A phenylalanine sits on the helical face of a Desulfovibrio addiction module toxin of the RelE/StbE family, with a tyrosine one turn away and polar and charged side chains around them. This face is the target site for an antibody Fv.

Target sequence: MNLIWSPQSLEDRKQIYAFIFEHDNQAADALDDLFDNQANRLLTFSEMGKPGRIKGTRELVVHKHYLLVYTCSPGAIRVVTVLHTSRQYPA

Starting heavy and light chains: VH: EVQLQQSGPELVKPGASVKISCKASGYTFYRDVIHWVKQSHGKSLEWVGYTIPKYDLTGYNQKFKSKATLTLDNSSRTAYMELRSLTSEDSAVYYCVRFVQGPDYNYADYWGQGTTLTVSS VL: DIKMTQSPSSMYASLGERVTITCKASQGISNKVSWFQQKPGKSPKTLIYRASNLFDGVPSRFSGSGSGQDYSLTISSLEYEDMGIYYCLQNLQLPYTFGAGTKLELK

Every structure here, and every gain, loss or tie, is a computed estimate rather than a measurement. Residues are numbered sequentially along each chain, not by an antibody convention.

In the starting model, heavy CDR-H2 lies against target Lys14, Tyr17, Ala18 and Phe21, while light CDR-L3 meets target Phe21, Glu22 and Asn25. Heavy CDR-H3 hydrogen bonds to target Asn25, Gln26 and Asp29. This design is the first running best.

Problem: Is the light Y96D variant, in CDR-L3, predicted to gain or lose affinity?

Solution: Neither; predicted affinity is about the same. Light Tyr96 hydrogen bonds to target Asn25, whereas the shorter aspartate has no lasting contact. Elsewhere, heavy Tyr50 gains a hydrogen bond to target Glu22 and heavy Gly102 loses one to target Gln26. The bond from Tyr96 appears dispensable, but the mutation is not kept.

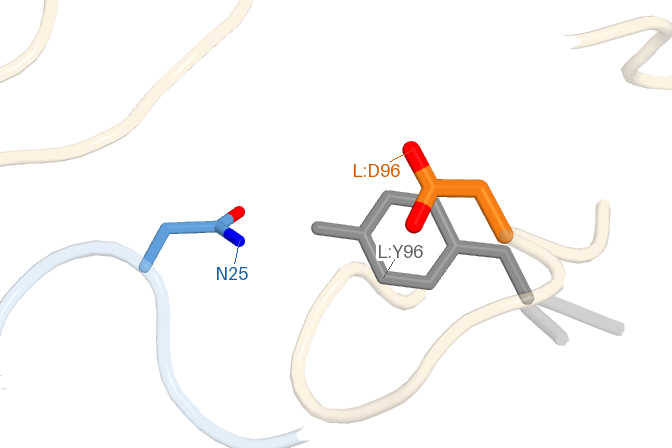
Light Y96D beside target Asn25, with the old side chain gray, the new one orange and target residues blue. In every panel, a dashed line is a polar contact in that particular model; a bond that most other predictions lack is treated as absent in the text.

Problem: Is heavy V33L, in CDR-H1, modelled as favourable or unfavourable for binding?

Solution: Neither; it looks neutral. Valine and leucine both rest against target Phe21, so the extra carbon seems to add little to an existing hydrophobic contact. Heavy CDR-H3 trades a few contacts, and valine stays.

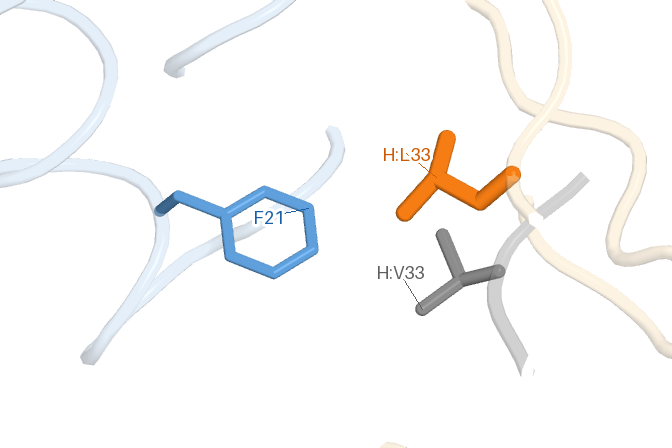
Heavy V33L beside target Phe21.

Problem: Is heavy Y105W, in CDR-H3, predicted to improve on the running best?

Solution: No, the two are roughly equal. Both residues hydrogen bond to target Gln26 through the backbone, which a larger ring would not be expected to help. The running best is unchanged.

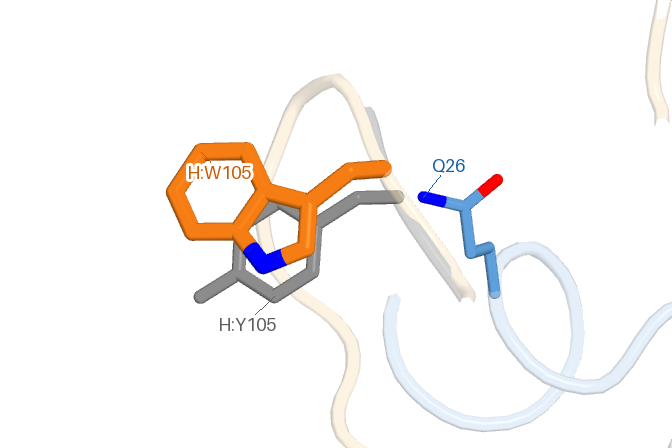
Heavy Y105W beside target Gln26.

Problem: For heavy P103L, in CDR-H3, is the prediction better, worse or a tie?

Solution: Worse. Heavy Pro103 only grazes target Gln26, yet the leucine variant cannot be placed reliably on the target. So light a contact does not explain the loss. Proline restricts the backbone and may hold the loop in a useful shape, and it stays.

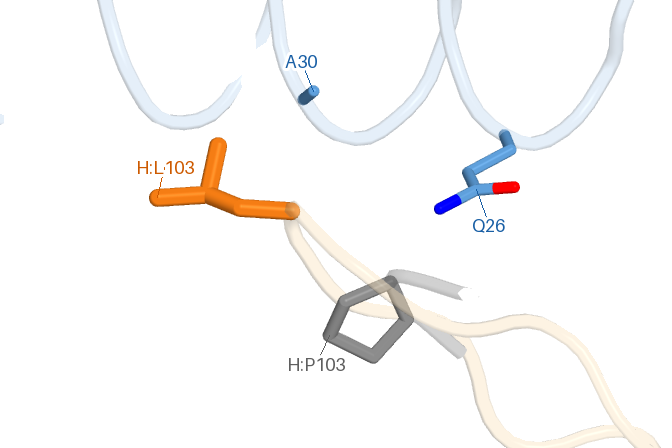
Heavy P103L with target Gln26 and Ala30.

Problem: Does heavy G102A, in CDR-H3, leave computed binding increased, decreased or unchanged?

Solution: Essentially unchanged. The backbone of heavy Gly102 hydrogen bonds to target Gln26, while alanine makes no persistent contact. That bond seems to count for little, and the mutation is set aside.

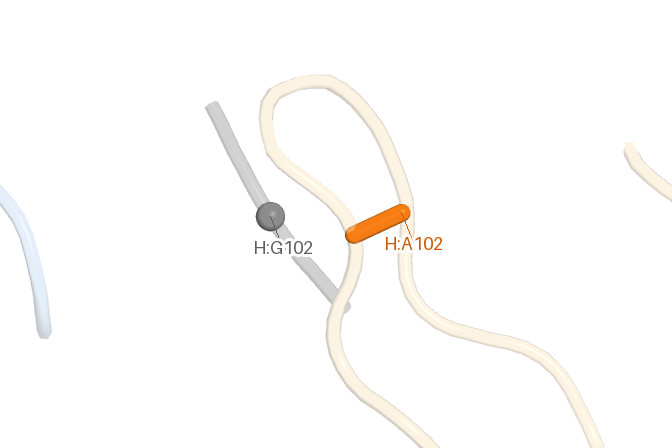
Heavy G102A, with no target residue near enough to be drawn.

Problem: Is the heavy L57N variant, in CDR-H2, expected to gain or lose affinity?

Solution: It loses predicted affinity and is dropped. Heavy Leu57 nestles against target Lys14, Tyr17 and Ala18, and with asparagine the model finds no dependable binding arrangement. A polar amide probably suits this patch of ring, methyl group and lysine stem poorly.

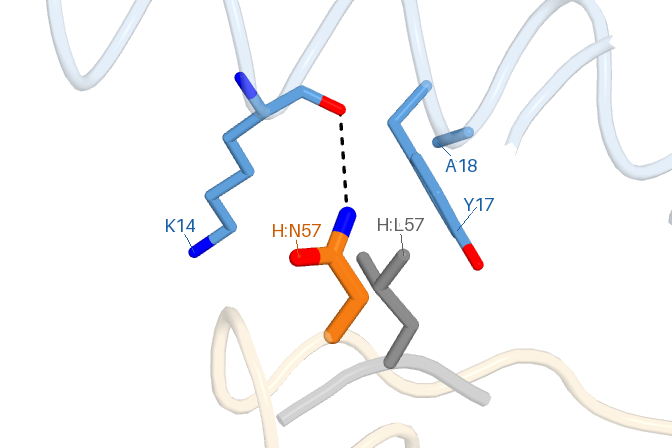
Heavy L57N with target Lys14, Tyr17 and Ala18.

Problem: Is heavy R31N, in CDR-H1, predicted to be favourable or unfavourable?

Solution: Neither; it appears neutral. Heavy Arg31 lies against target Asp29 and forms a salt bridge with target Asp33, and asparagine keeps neither contact. Heavy Pro103 meanwhile settles against target Asp29 and Ala30, and other contacts shift. Either these offset the loss or the salt bridge is worth little. Arginine remains.

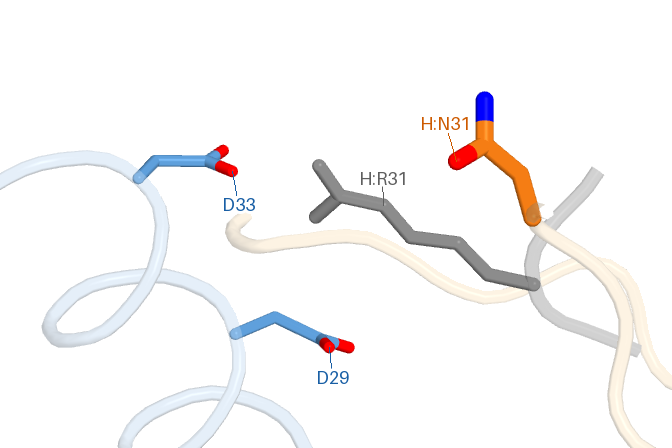
Heavy R31N with target Asp29 and Asp33.

Problem: Does the model rate heavy L57G, in CDR-H2, as an improvement on the running best?

Solution: No, it is a step backward. Glycine removes the side chain that covers target Lys14, Tyr17 and Ala18, and the complex becomes uncertain. Together with the asparagine result, this suggests that the position needs nonpolar bulk, so leucine stays.

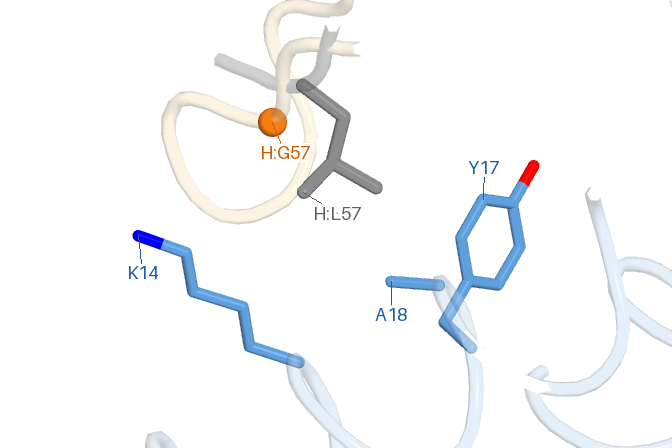
Heavy L57G with target Lys14, Tyr17 and Ala18.

Problem: Does heavy D104T, in CDR-H3, come out better, worse or tied in the prediction?

Solution: Better, and it becomes the running best. Aspartate and threonine both merely brush target Gln26, but their neighbours rearrange. Heavy Gln101 gains a hydrogen bond to target Tyr17, and heavy Pro103 packs against target Asp29 and Ala30. Heavy Gly102 and Tyr105 lose their backbone bonds to target Gln26, and heavy Val33 eases away from target Phe21. Removing a negative charge may let the loop sit more comfortably near the target's aspartates.

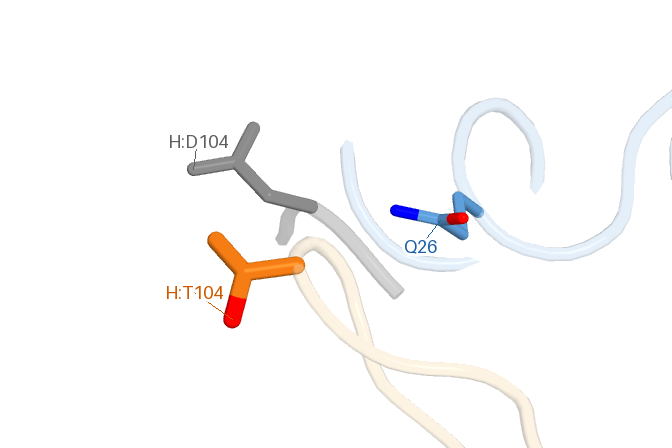
Heavy D104T beside target Gln26.

Problem: With light L94F, in CDR-L3, is predicted binding increased, decreased or unchanged?

Solution: Increased, and the mutation is carried forward. The leucine touches target Phe21 and Glu22 and shares a backbone hydrogen bond with the latter, whereas phenylalanine keeps only the Phe21 contact. Heavy Tyr55 gains a backbone bond to target Lys14, and heavy Leu57 loses touch with target Tyr17. Packing one aromatic ring against another plausibly outweighs the losses.

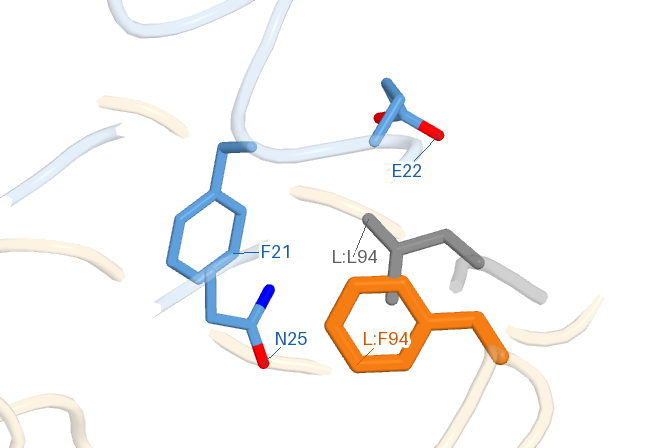
Light L94F with target Phe21, Glu22 and Asn25.

Problem: Does the heavy I52L variant, in CDR-H2, gain or lose computed affinity?

Solution: Neither; it holds about level. Both isomers pack against target Tyr17 and Phe21, suggesting that either shape fits. Among other shifts, heavy Lys54 gains a salt bridge to target Asp29 and heavy Tyr55 loses its backbone bond to target Lys14. Isoleucine is retained.

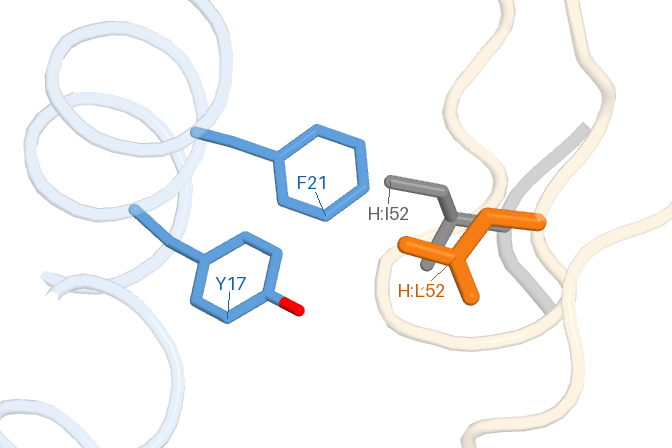
Heavy I52L with target Tyr17 and Phe21.

Problem: Are heavy Y50D and I52F together, both in CDR-H2, predicted to be favourable or unfavourable?

Solution: Strongly unfavourable, and neither is kept. In the running best, heavy Tyr50 packs against target Phe21 and hydrogen bonds to target Glu22, while heavy Ile52 touches target Tyr17 and Phe21. The variant has no trustworthy bound structure. Added charge or crowding could be responsible, but this pair alone cannot separate them.

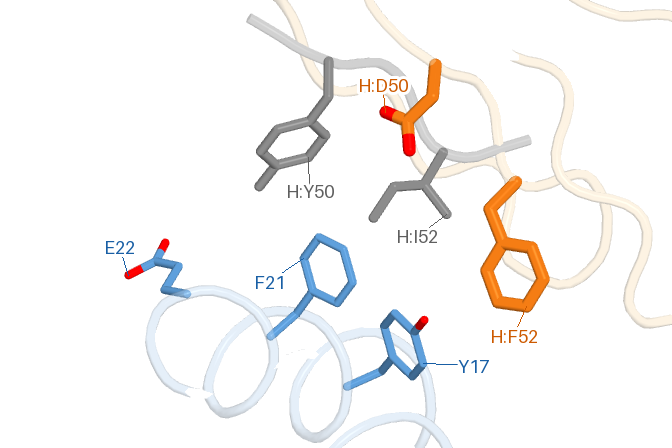
Heavy Y50D and I52F with target Tyr17, Phe21 and Glu22.

Problem: Is heavy K54N, in CDR-H2, expected to improve on the running best?

Solution: No, it is a large predicted step backward. Heavy Lys54 forms a salt bridge with target Asp32, despite lying near the positive target Arg13. With the shorter, neutral asparagine, no convincing complex emerges. The salt bridge apparently matters more than the nearby repulsion, and lysine stays.

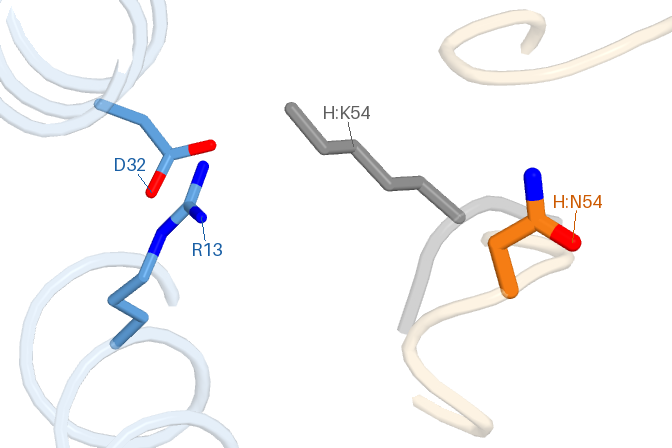
Heavy K54N with target Arg13 and Asp32.

Problem: Is heavy Y50D on its own modelled as better, worse or a tie?

Solution: Far worse, so tyrosine stays. Again the antibody cannot be placed with confidence. Aspartate removes the ring that meets target Phe21 and would put a negative charge near target Glu22, a former hydrogen bond partner. This mutation is enough to account for the double variant's loss, leaving the effect of heavy I52F unknown.

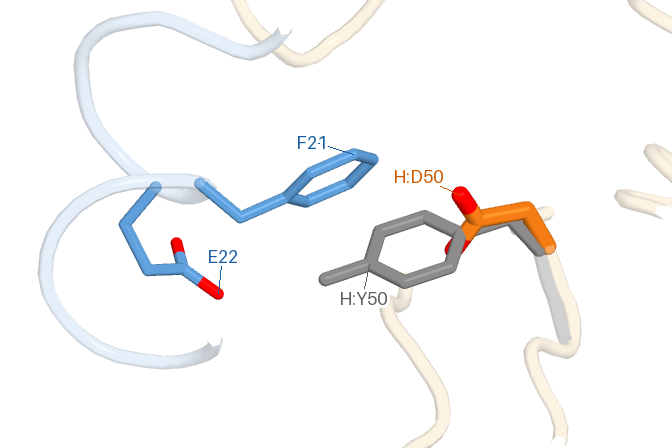
Heavy Y50D, laid onto the earlier design's pose, with target Phe21 and Glu22.

Problem: With heavy V33T in CDR-H1 and heavy V100I in CDR-H3, is computed binding increased, decreased or unchanged?

Solution: Increased, and both mutations join the running best. Heavy position 33 only skims target Phe21 before and after, and heavy position 100 has no stable target contact either way. Heavy Lys54 gains a salt bridge to target Asp29 and moves clear of target Arg13, but the same shift accompanies the neutral I52L. The contacts therefore do not clearly explain the gain, and neither mutation can be credited alone.

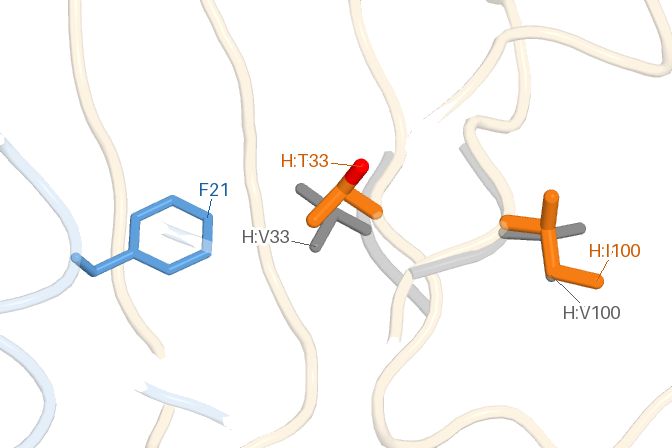
Heavy V33T and V100I with target Phe21.

Problem: Is the heavy Y105L variant, in CDR-H3, predicted to gain or lose affinity?

Solution: It gains predicted affinity and is kept. Tyrosine and leucine both make only glancing contact with target Gln26. New backbone hydrogen bonds join heavy Gly102 to target Asp29 and heavy Tyr55 to target Lys14. A smaller side chain may help the loop settle, which fits the lack of benefit from tryptophan in the earlier design.

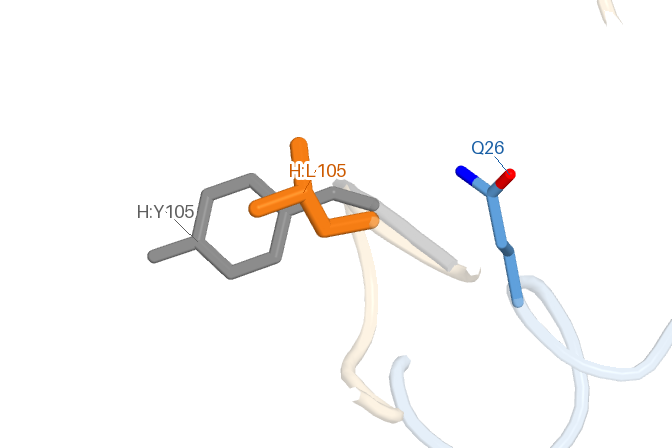
Heavy Y105L beside target Gln26.

The overall best carries heavy V33T, V100I, D104T and Y105L, with light L94F. Its predicted binding is far better than that of the starting design, and its interface is modelled with confidence.

Final heavy and light chains: VH: EVQLQQSGPELVKPGASVKISCKASGYTFYRDTIHWVKQSHGKSLEWVGYTIPKYDLTGYNQKFKSKATLTLDNSSRTAYMELRSLTSEDSAVYYCVRFIQGPTLNYADYWGQGTTLTVSS VL: DIKMTQSPSSMYASLGERVTITCKASQGISNKVSWFQQKPGKSPKTLIYRASNLFDGVPSRFSGSGSGQDYSLTISSLEYEDMGIYYCLQNLQFPYTFGAGTKLELK

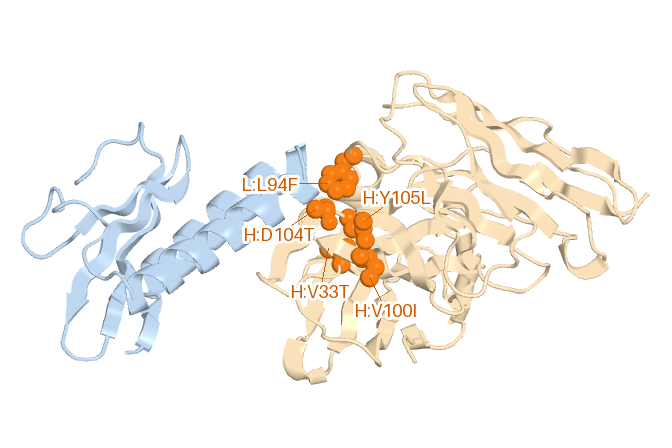
The whole final complex, with the target pale blue, the binder pale orange and the side chains that differ from the start as orange spheres.

The predictions favour a binder that surrounds target Phe21 with aromatic and aliphatic side chains: tyrosine at heavy 50, phenylalanine at light 94, and isoleucine or leucine at heavy 52. They also favour nonpolar bulk at heavy 57, over target Lys14, Tyr17 and Ala18, and a lysine at heavy 54 that reaches target Asp29 and Asp32. Heavy Tyr55 packs and hydrogen bonds alongside these, though it is never varied.

Along target Asn25 to Ala30, the models prefer a heavy CDR-H3 with proline at 103, uncharged threonine at 104 and leucine at 105, a stretch that hydrogen bonds through its backbone. Heavy Arg31 and light Tyr96 appear more replaceable. The changes to avoid, by these predictions, are an acid at heavy 50, loss of the positive charge at heavy 54, a polar or missing side chain at heavy 57, and leucine in place of heavy Pro103.